A helical tyrosine marked this site on the target, a ribosomal L7Ae/L30e/S12e/Gadd45 family protein from Proteinivorax, of which the sequence here may be one domain. The binder was a nanobody. All structures and binding effects described here were predicted by computation, and none was measured.

Target: MISLLGFARKAGKLSLGSTAVEKSIKAKKAKLIIITEDASNNTKDNFYKKANSMHIPIIEKFNQKQLGNALGKSNTTVVSIVDKGFAKAILKKWEGGKYSVE

Starting nanobody: QVQLVESGGGLVQAGGTLKLSCAASGSISYLFWMAWYRQAPGKQRELVASIVGSKYIYYADSVKGRFTISKDNAENTLYLRMNSLKPEDTAVYYCKALALTPDDIDDYWGQGTQVTVSS

Modelled complex:
Amino acid sequence: MISLLGFARKAGKLSLGSTAVEKSIKAKKAKLIIITEDASNNTKDNFYKKANSMHIPIIEKFNQKQLGNALGKSNTTVVSIVDKGFAKAILKKWEGGKYSVE
Amino acid sequence: QVQLVESGGGLVQAGGTLKLSCAASGSISYLFWMAWYRQAPGKQRELVASIVGSKYIYYADSVKGRFTISKDNAENTLYLRMNSLKPEDTAVYYCKALALTPDDIDDYWGQGTQVTVSS
Repeated sequence: MISLLGFARKAGKLSLGSTAVEKSIKAKKAKLIIITEDASNNTKDNFYKKANSMHIPIIEKFNQKQLGNALGKSNTTVVSIVDKGFAKAILKKWEGGKYSVE
Repeated sequence: QVQLVESGGGLVQAGGTLKLSCAASGSISYLFWMAWYRQAPGKQRELVASIVGSKYIYYADSVKGRFTISKDNAENTLYLRMNSLKPEDTAVYYCKALALTPDDIDDYWGQGTQVTVSS
């Protein structure tokens, strides 16, 4: 799953950080939101609310360190995928590793 | 294919209680959020309550404090407990979900269940 994030970024299909993700949501470009498990409650509440309101899938995965290392930007707690093809591919890999009853 | 089936509607006196259920079934890989909407005759369908994952819950102001949304993850079933019902709560109540299936990510609607509150 991490490698798909790297490919999405190289293809210009990834928005990094709260401001860029909010812009992608308002522009109706966001197809998937990924928020880190260690994001603050305020950050989670904000993006869960926006995801609910805009009917955008949102998942919790990684921590800030994992995401920052993979994408070369420290302190990143939220990203969006602005391409449906990448979003589907990422969700299929997340589904294959997801907790079936949680 | 995802199916949402509502149940628990009916006729109730003002001040009464009803509990609605929405069972989700089919080829569901994940449910991102589920919600209750309602539509009174001649009005637009409005959001009543929603739950995203198991964490974020929203209520419309008109039902806050009277209605409780909850979800049973083991059964993929959404509930709406409606207390202190008023005639203005009369509507068809619809379940909606954003779901991942093997084919796509999409919105799904139930067929609705009638709630009628008499004075």

Residues are numbered sequentially along each chain, not by an antibody scheme. At the start, the binder's CDR2 gathered around that tyrosine, target Y48. CDR1 and CDR3 covered the target's H55–P57 loop and the stretch from K84 to E95. Each trial edited the baseline, meaning the best design up to that point.

Trial 1 combined F32Y, K96R, L98I and L100F, for a predicted loss. In the baseline, F32 had rested on target P57 and L91, K96 had grazed H55, L98 had met I56 and P57, and L100 had reached E95. The variant could not be placed reliably, and no single edit could be blamed.

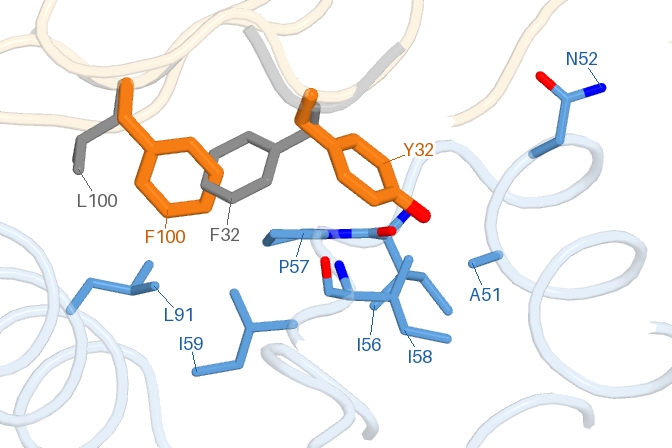
F32Y and L100F, laid onto the earlier pose near target P57 and L91, with old side chains in gray, new ones in orange and target residues in blue. Dashes in these pictures mark polar contacts in a single prediction; the description keeps to bonds found in a majority of the models.

Trial 2 made V52Y in CDR2, and computed binding went up sharply. The valine had touched target Y48 and N52. The tyrosine kept Y48, reached the strand residue I58 and hydrogen-bonded to its backbone. Binder W33 gained contact with target Y48, A51 and N52, although binder K55 lost its salt bridge to E60. A long ring with a polar tip probably suited a spot offering both nonpolar surface and an available backbone group. V52Y was carried forward.

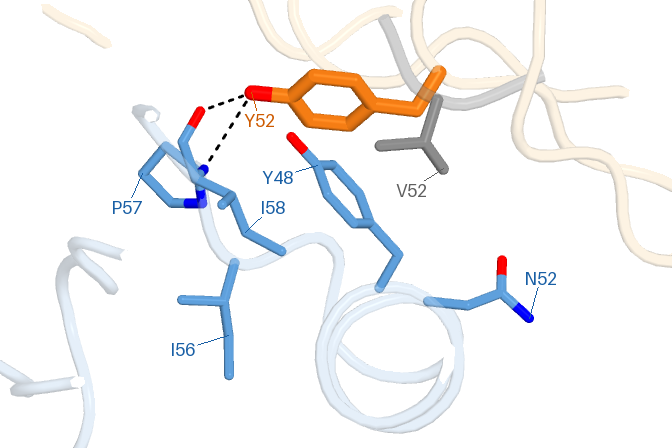
V52Y with target Y48, N52 and I58.

Trial 3 tested F32Y alone, which was predicted to destabilize the complex severely. This CDR1 phenylalanine had lain against target P57, L91 and W94, and the tyrosine variant had no dependable pose. With these neighbours, the added hydroxyl may have lacked room or a partner.

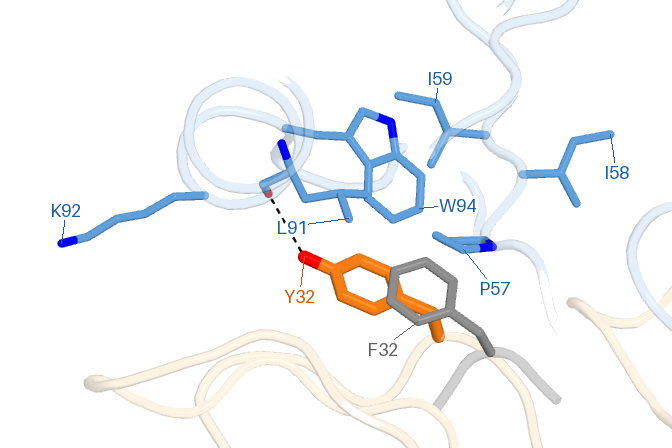
F32Y with target P57, L91 and W94.

In trial 4, Y30G brought a large predicted loss. The CDR1 tyrosine had leaned on target W94, and with glycine the binding mode became uncertain. Removing the ring and loosening the loop could both have mattered in this baseline.

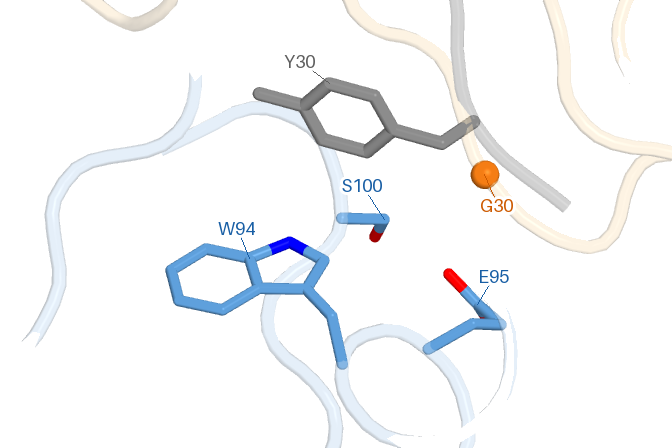
Y30G with target W94 and E95.

With P102T in trial 5, the modelled interface deteriorated badly. Both residues only brushed target K92 from CDR3, so the local contact explained little. Elsewhere, binder W33 lost target Y48, and binder Y58 lost its packing and hydrogen bond with K49. New contacts from binder Y37 to target H55 and from the binder Y56 backbone to N52 evidently did not compensate.

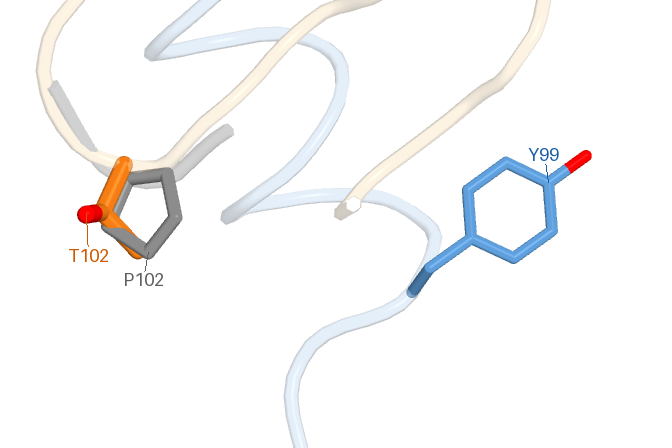
P102T with target Y99.

Trial 6, L98Y, underperformed in silico by a wide margin. The CDR3 leucine had sat against target P57, and the variant found no convincing placement. A tyrosine was perhaps too bulky beside that loop.

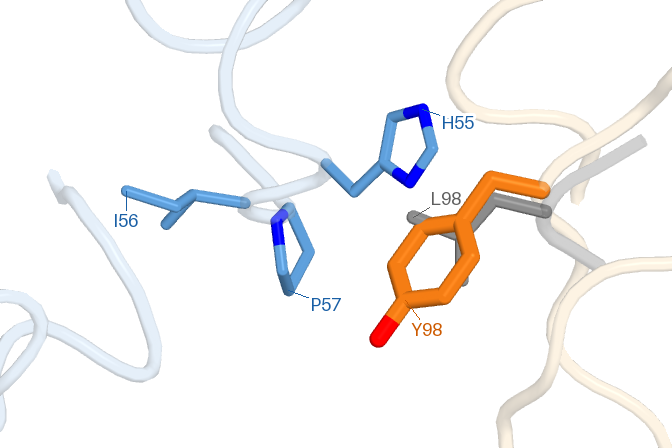
L98Y with target H55, I56 and P57.

Computed binding went down steeply with L100S in trial 7. The leucine had made only glancing contact with target L91, yet the serine variant had no reliable pose. So light a contact hardly explained the result, though leucine may have supported the shape of CDR3.

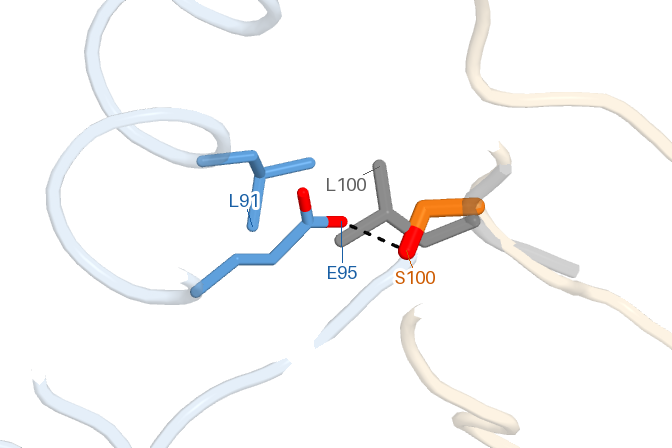
L100S with target L91 and E95.

Trial 8 combined Y30G, F32Y, I57T and P102T, and the modelled interface improved. G30 gave up target W94 and only skimmed E95. Y32 kept P57 and L91, left W94 and hydrogen-bonded to E95. T102 made a backbone hydrogen bond to target K92, against which binder L100 now also rested. Position 57 in CDR2 had no lasting target contact with either side chain.

Y30G, F32Y and P102T had each been a large predicted loss alone, so their effects depended on context. Removing the ring at 30 may have let Y32 turn toward the glutamate, but the trial isolated nothing, and I57T was never tested separately. All four edits entered the baseline.

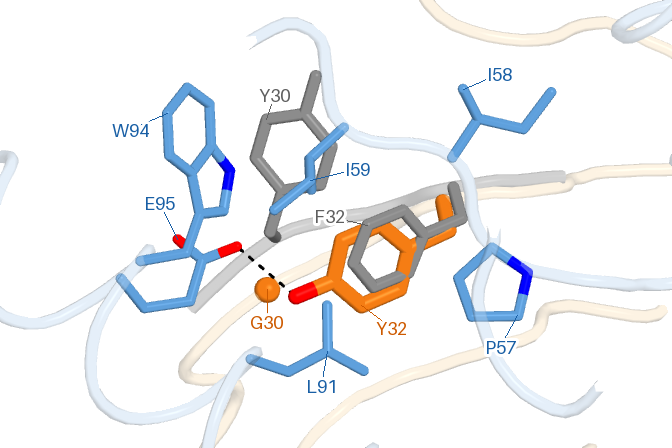
F32Y and Y30G with target P57, L91, W94 and E95.

Trial 9 made S54N and left computed binding essentially unchanged. Neither small polar residue engaged the target steadily from this CDR2 position, which fitted the flat result. The baseline kept its serine.

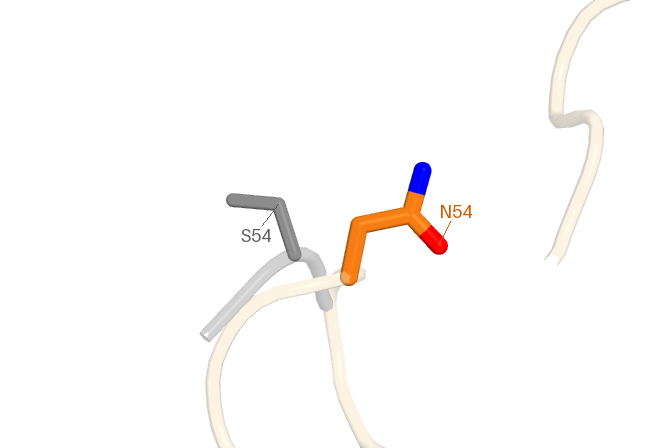
S54N, with no target residue close enough to be drawn.

Y32L, Y52I, T102E and I105L, made together in trial 10, were predicted to destabilize the complex greatly. The aliphatic replacements at 32 and 52 could not reproduce the tyrosines' hydrogen bonds to target E95 and the I58 backbone. T102 had bonded to target K92, and I105 had touched L91. With no trustworthy pose, the loss of the tyrosines was a plausible but unproven cause.

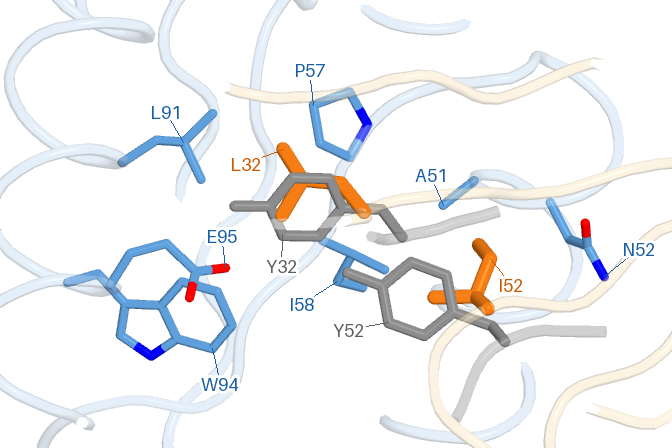
Y52I and Y32L with target N52, P57, I58, L91 and E95.

Trial 11 introduced Y58F, L98N, D104N and I105P, and computed binding went far down. Binder Y58 had covered target Y48, K49 and N52 and bonded to the K49 backbone. In CDR3, the edits put a polar group where leucine had met target P57, removed the charge that paired with K84, and placed proline where isoleucine had met L91. The pose was unresolved, and the effects could not be separated.

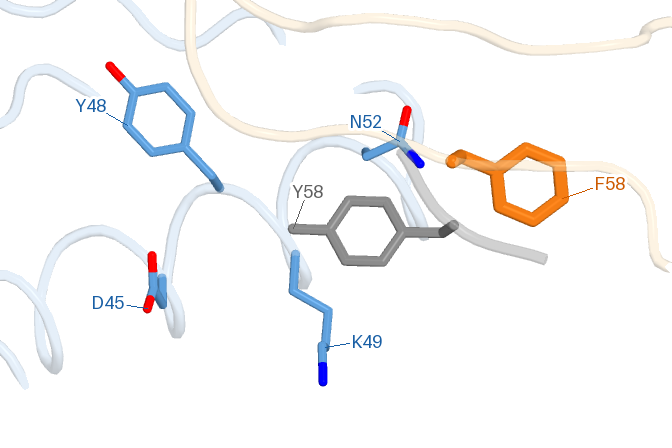
Y58F with target Y48, K49 and N52.

In trial 12, K96I underperformed in silico. The lysine at the base of CDR3 had lain against target H55, which the shorter, branched isoleucine scarcely reached. Binder W33 lost target Y48, A51 and its hydrogen bond to the I56 backbone. It gained a bond to N52, while binder Y52 gained one to the A51 backbone and Y32 settled against E95. The lysine's reach may have helped hold the arrangement around W33.

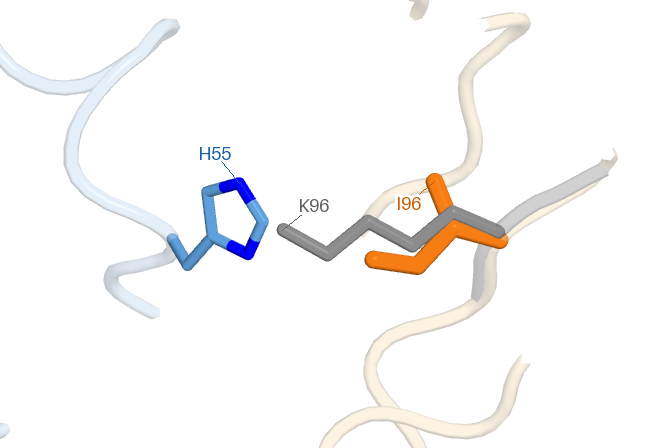
K96I with target H55.

Trial 13 tried Y58F alone, with no appreciable predicted change. The ring still covered target Y48, K49 and N52 without the hydrogen bond to K49. Binder W33 traded packing on that helix for a bond to N52, and binder Y52 gained packing and a backbone bond at A51. The hydroxyl at 58 thus seemed dispensable, which pointed to the CDR3 edits in trial 11. The baseline retained Y58.

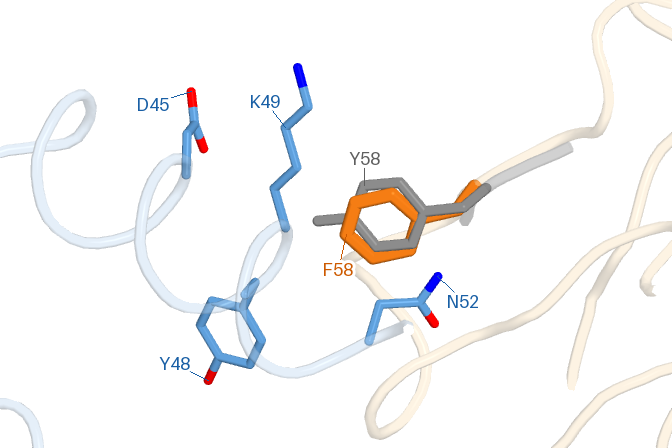
Y58F with target D45, Y48, K49 and N52.

Trial 14 brought together Y32Q, Y52R, L98W and I105Y for a heavy predicted loss. It replaced the rings lying on target P57 and L91 and on Y48 and I58 with flexible polar chains. It also put large aromatics where aliphatic residues had met P57 and L91. No credible pose emerged, so lost packing and crowding both remained possible causes.

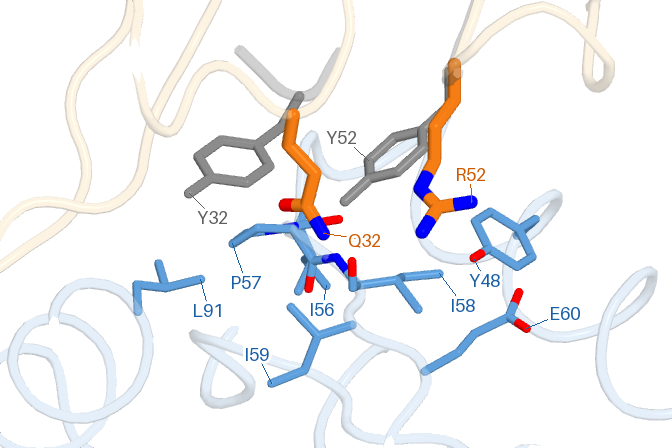
Y52R and Y32Q, laid onto the earlier pose near target Y48, P57, I58 and L91.

Trial 15 made the reversion Y32F, and the modelled interface deteriorated sharply. The tyrosine had combined packing against target P57 and L91 with a hydrogen bond to E95, and without its hydroxyl the placement became unreliable. This reversed the preference in trial 3, suggesting that the hydroxyl was valuable only once the edits of trial 8 had changed its surroundings.

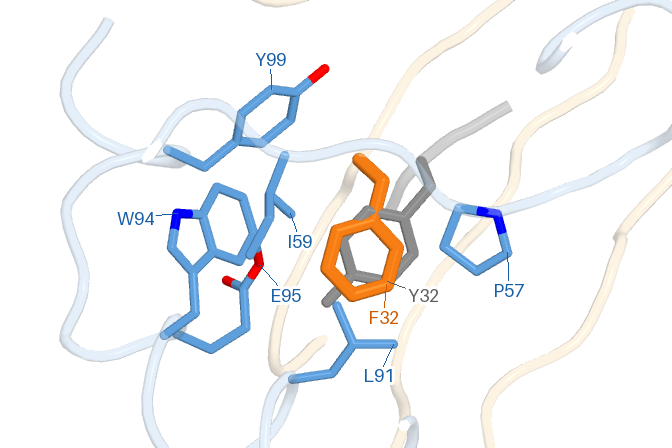
Y32F with target P57, L91 and E95.

Trial 16, S29L in CDR1, gave a predicted gain. Serine and leucine alike only grazed target E95, and no other contact changed, so the contacts did not explain the result. S29L joined the baseline.

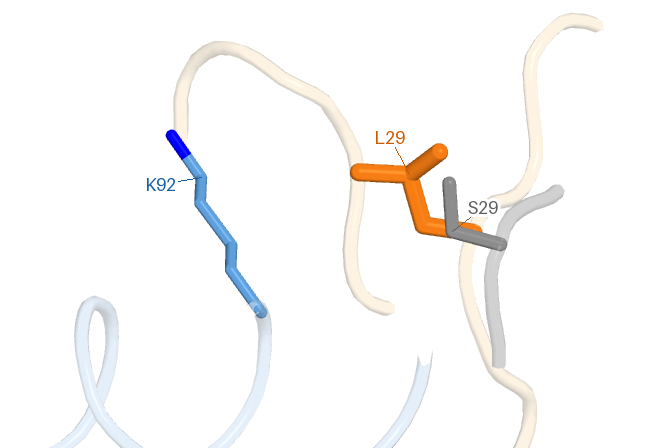
S29L with target K92.

In trial 17, L100F was predicted to destabilize the complex strongly. The phenylalanine kept the leucine's contacts with target L91 and K92 and added K88, while binder L98 gained H55 and I105 gained L91. However, binder T102 lost its backbone hydrogen bond to K92. The larger ring may have displaced CDR3, at a cost the extra packing could not repay.

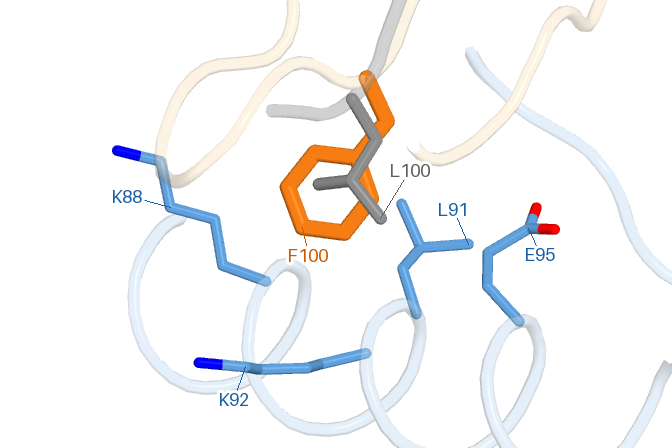
L100F with target K88, L91, K92 and E95.

The best design overall came from trial 16 and carried S29L, Y30G, F32Y, V52Y, I57T and P102T. It far outperformed the starting nanobody in silico, with a confidently modelled interface.

Final nanobody: QVQLVESGGGLVQAGGTLKLSCAASGSILGLYWMAWYRQAPGKQRELVASIYGSKYTYYADSVKGRFTISKDNAENTLYLRMNSLKPEDTAVYYCKALALTTDDIDDYWGQGTQVTVSS

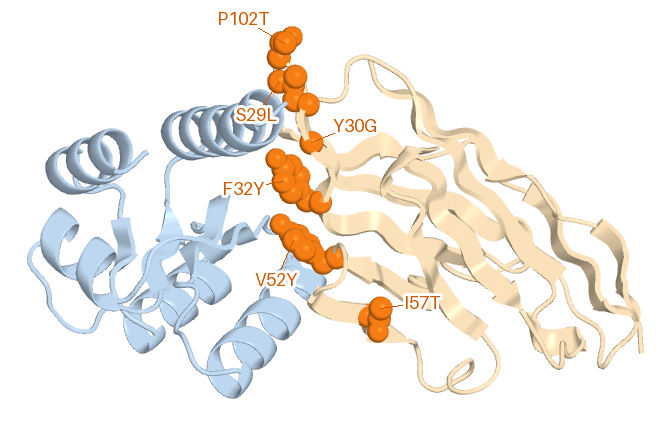
The whole final complex, with the target in pale blue, the binder in pale orange and side chains that differ from the start as orange spheres.

For this target, the predictions favored aromatic side chains that also made a hydrogen bond. Tyrosine at binder position 52, the clearest single gain, spanned target Y48, P57 and I58 and bonded to the I58 backbone. W33 bridged the target's Y48 helix and H55 loop, bonding to the I56 backbone. Tyrosine at 32 covered target P57 and L91 and bonded to E95, but was favored only in the company of G30, T57 and T102. Leucine was preferred to serine at 29, while the changes tried at 54 and 58 made little difference.

In CDR3, the predictions favored leucine at 98 against target P57, leucine at 100 against L91 and K92, and lysine at 96 beside H55. The final model also paired binder D104 with target K84, K55 with E60, D107 with H55 and S50 with N52, and the CDR3 backbone bonded to target K84, K88 and K92, though these contacts were not tested individually. The changes to avoid were an aromatic at 98 or 100, serine at 100, isoleucine at 96, and splitting up the edits of trial 8 without retesting them.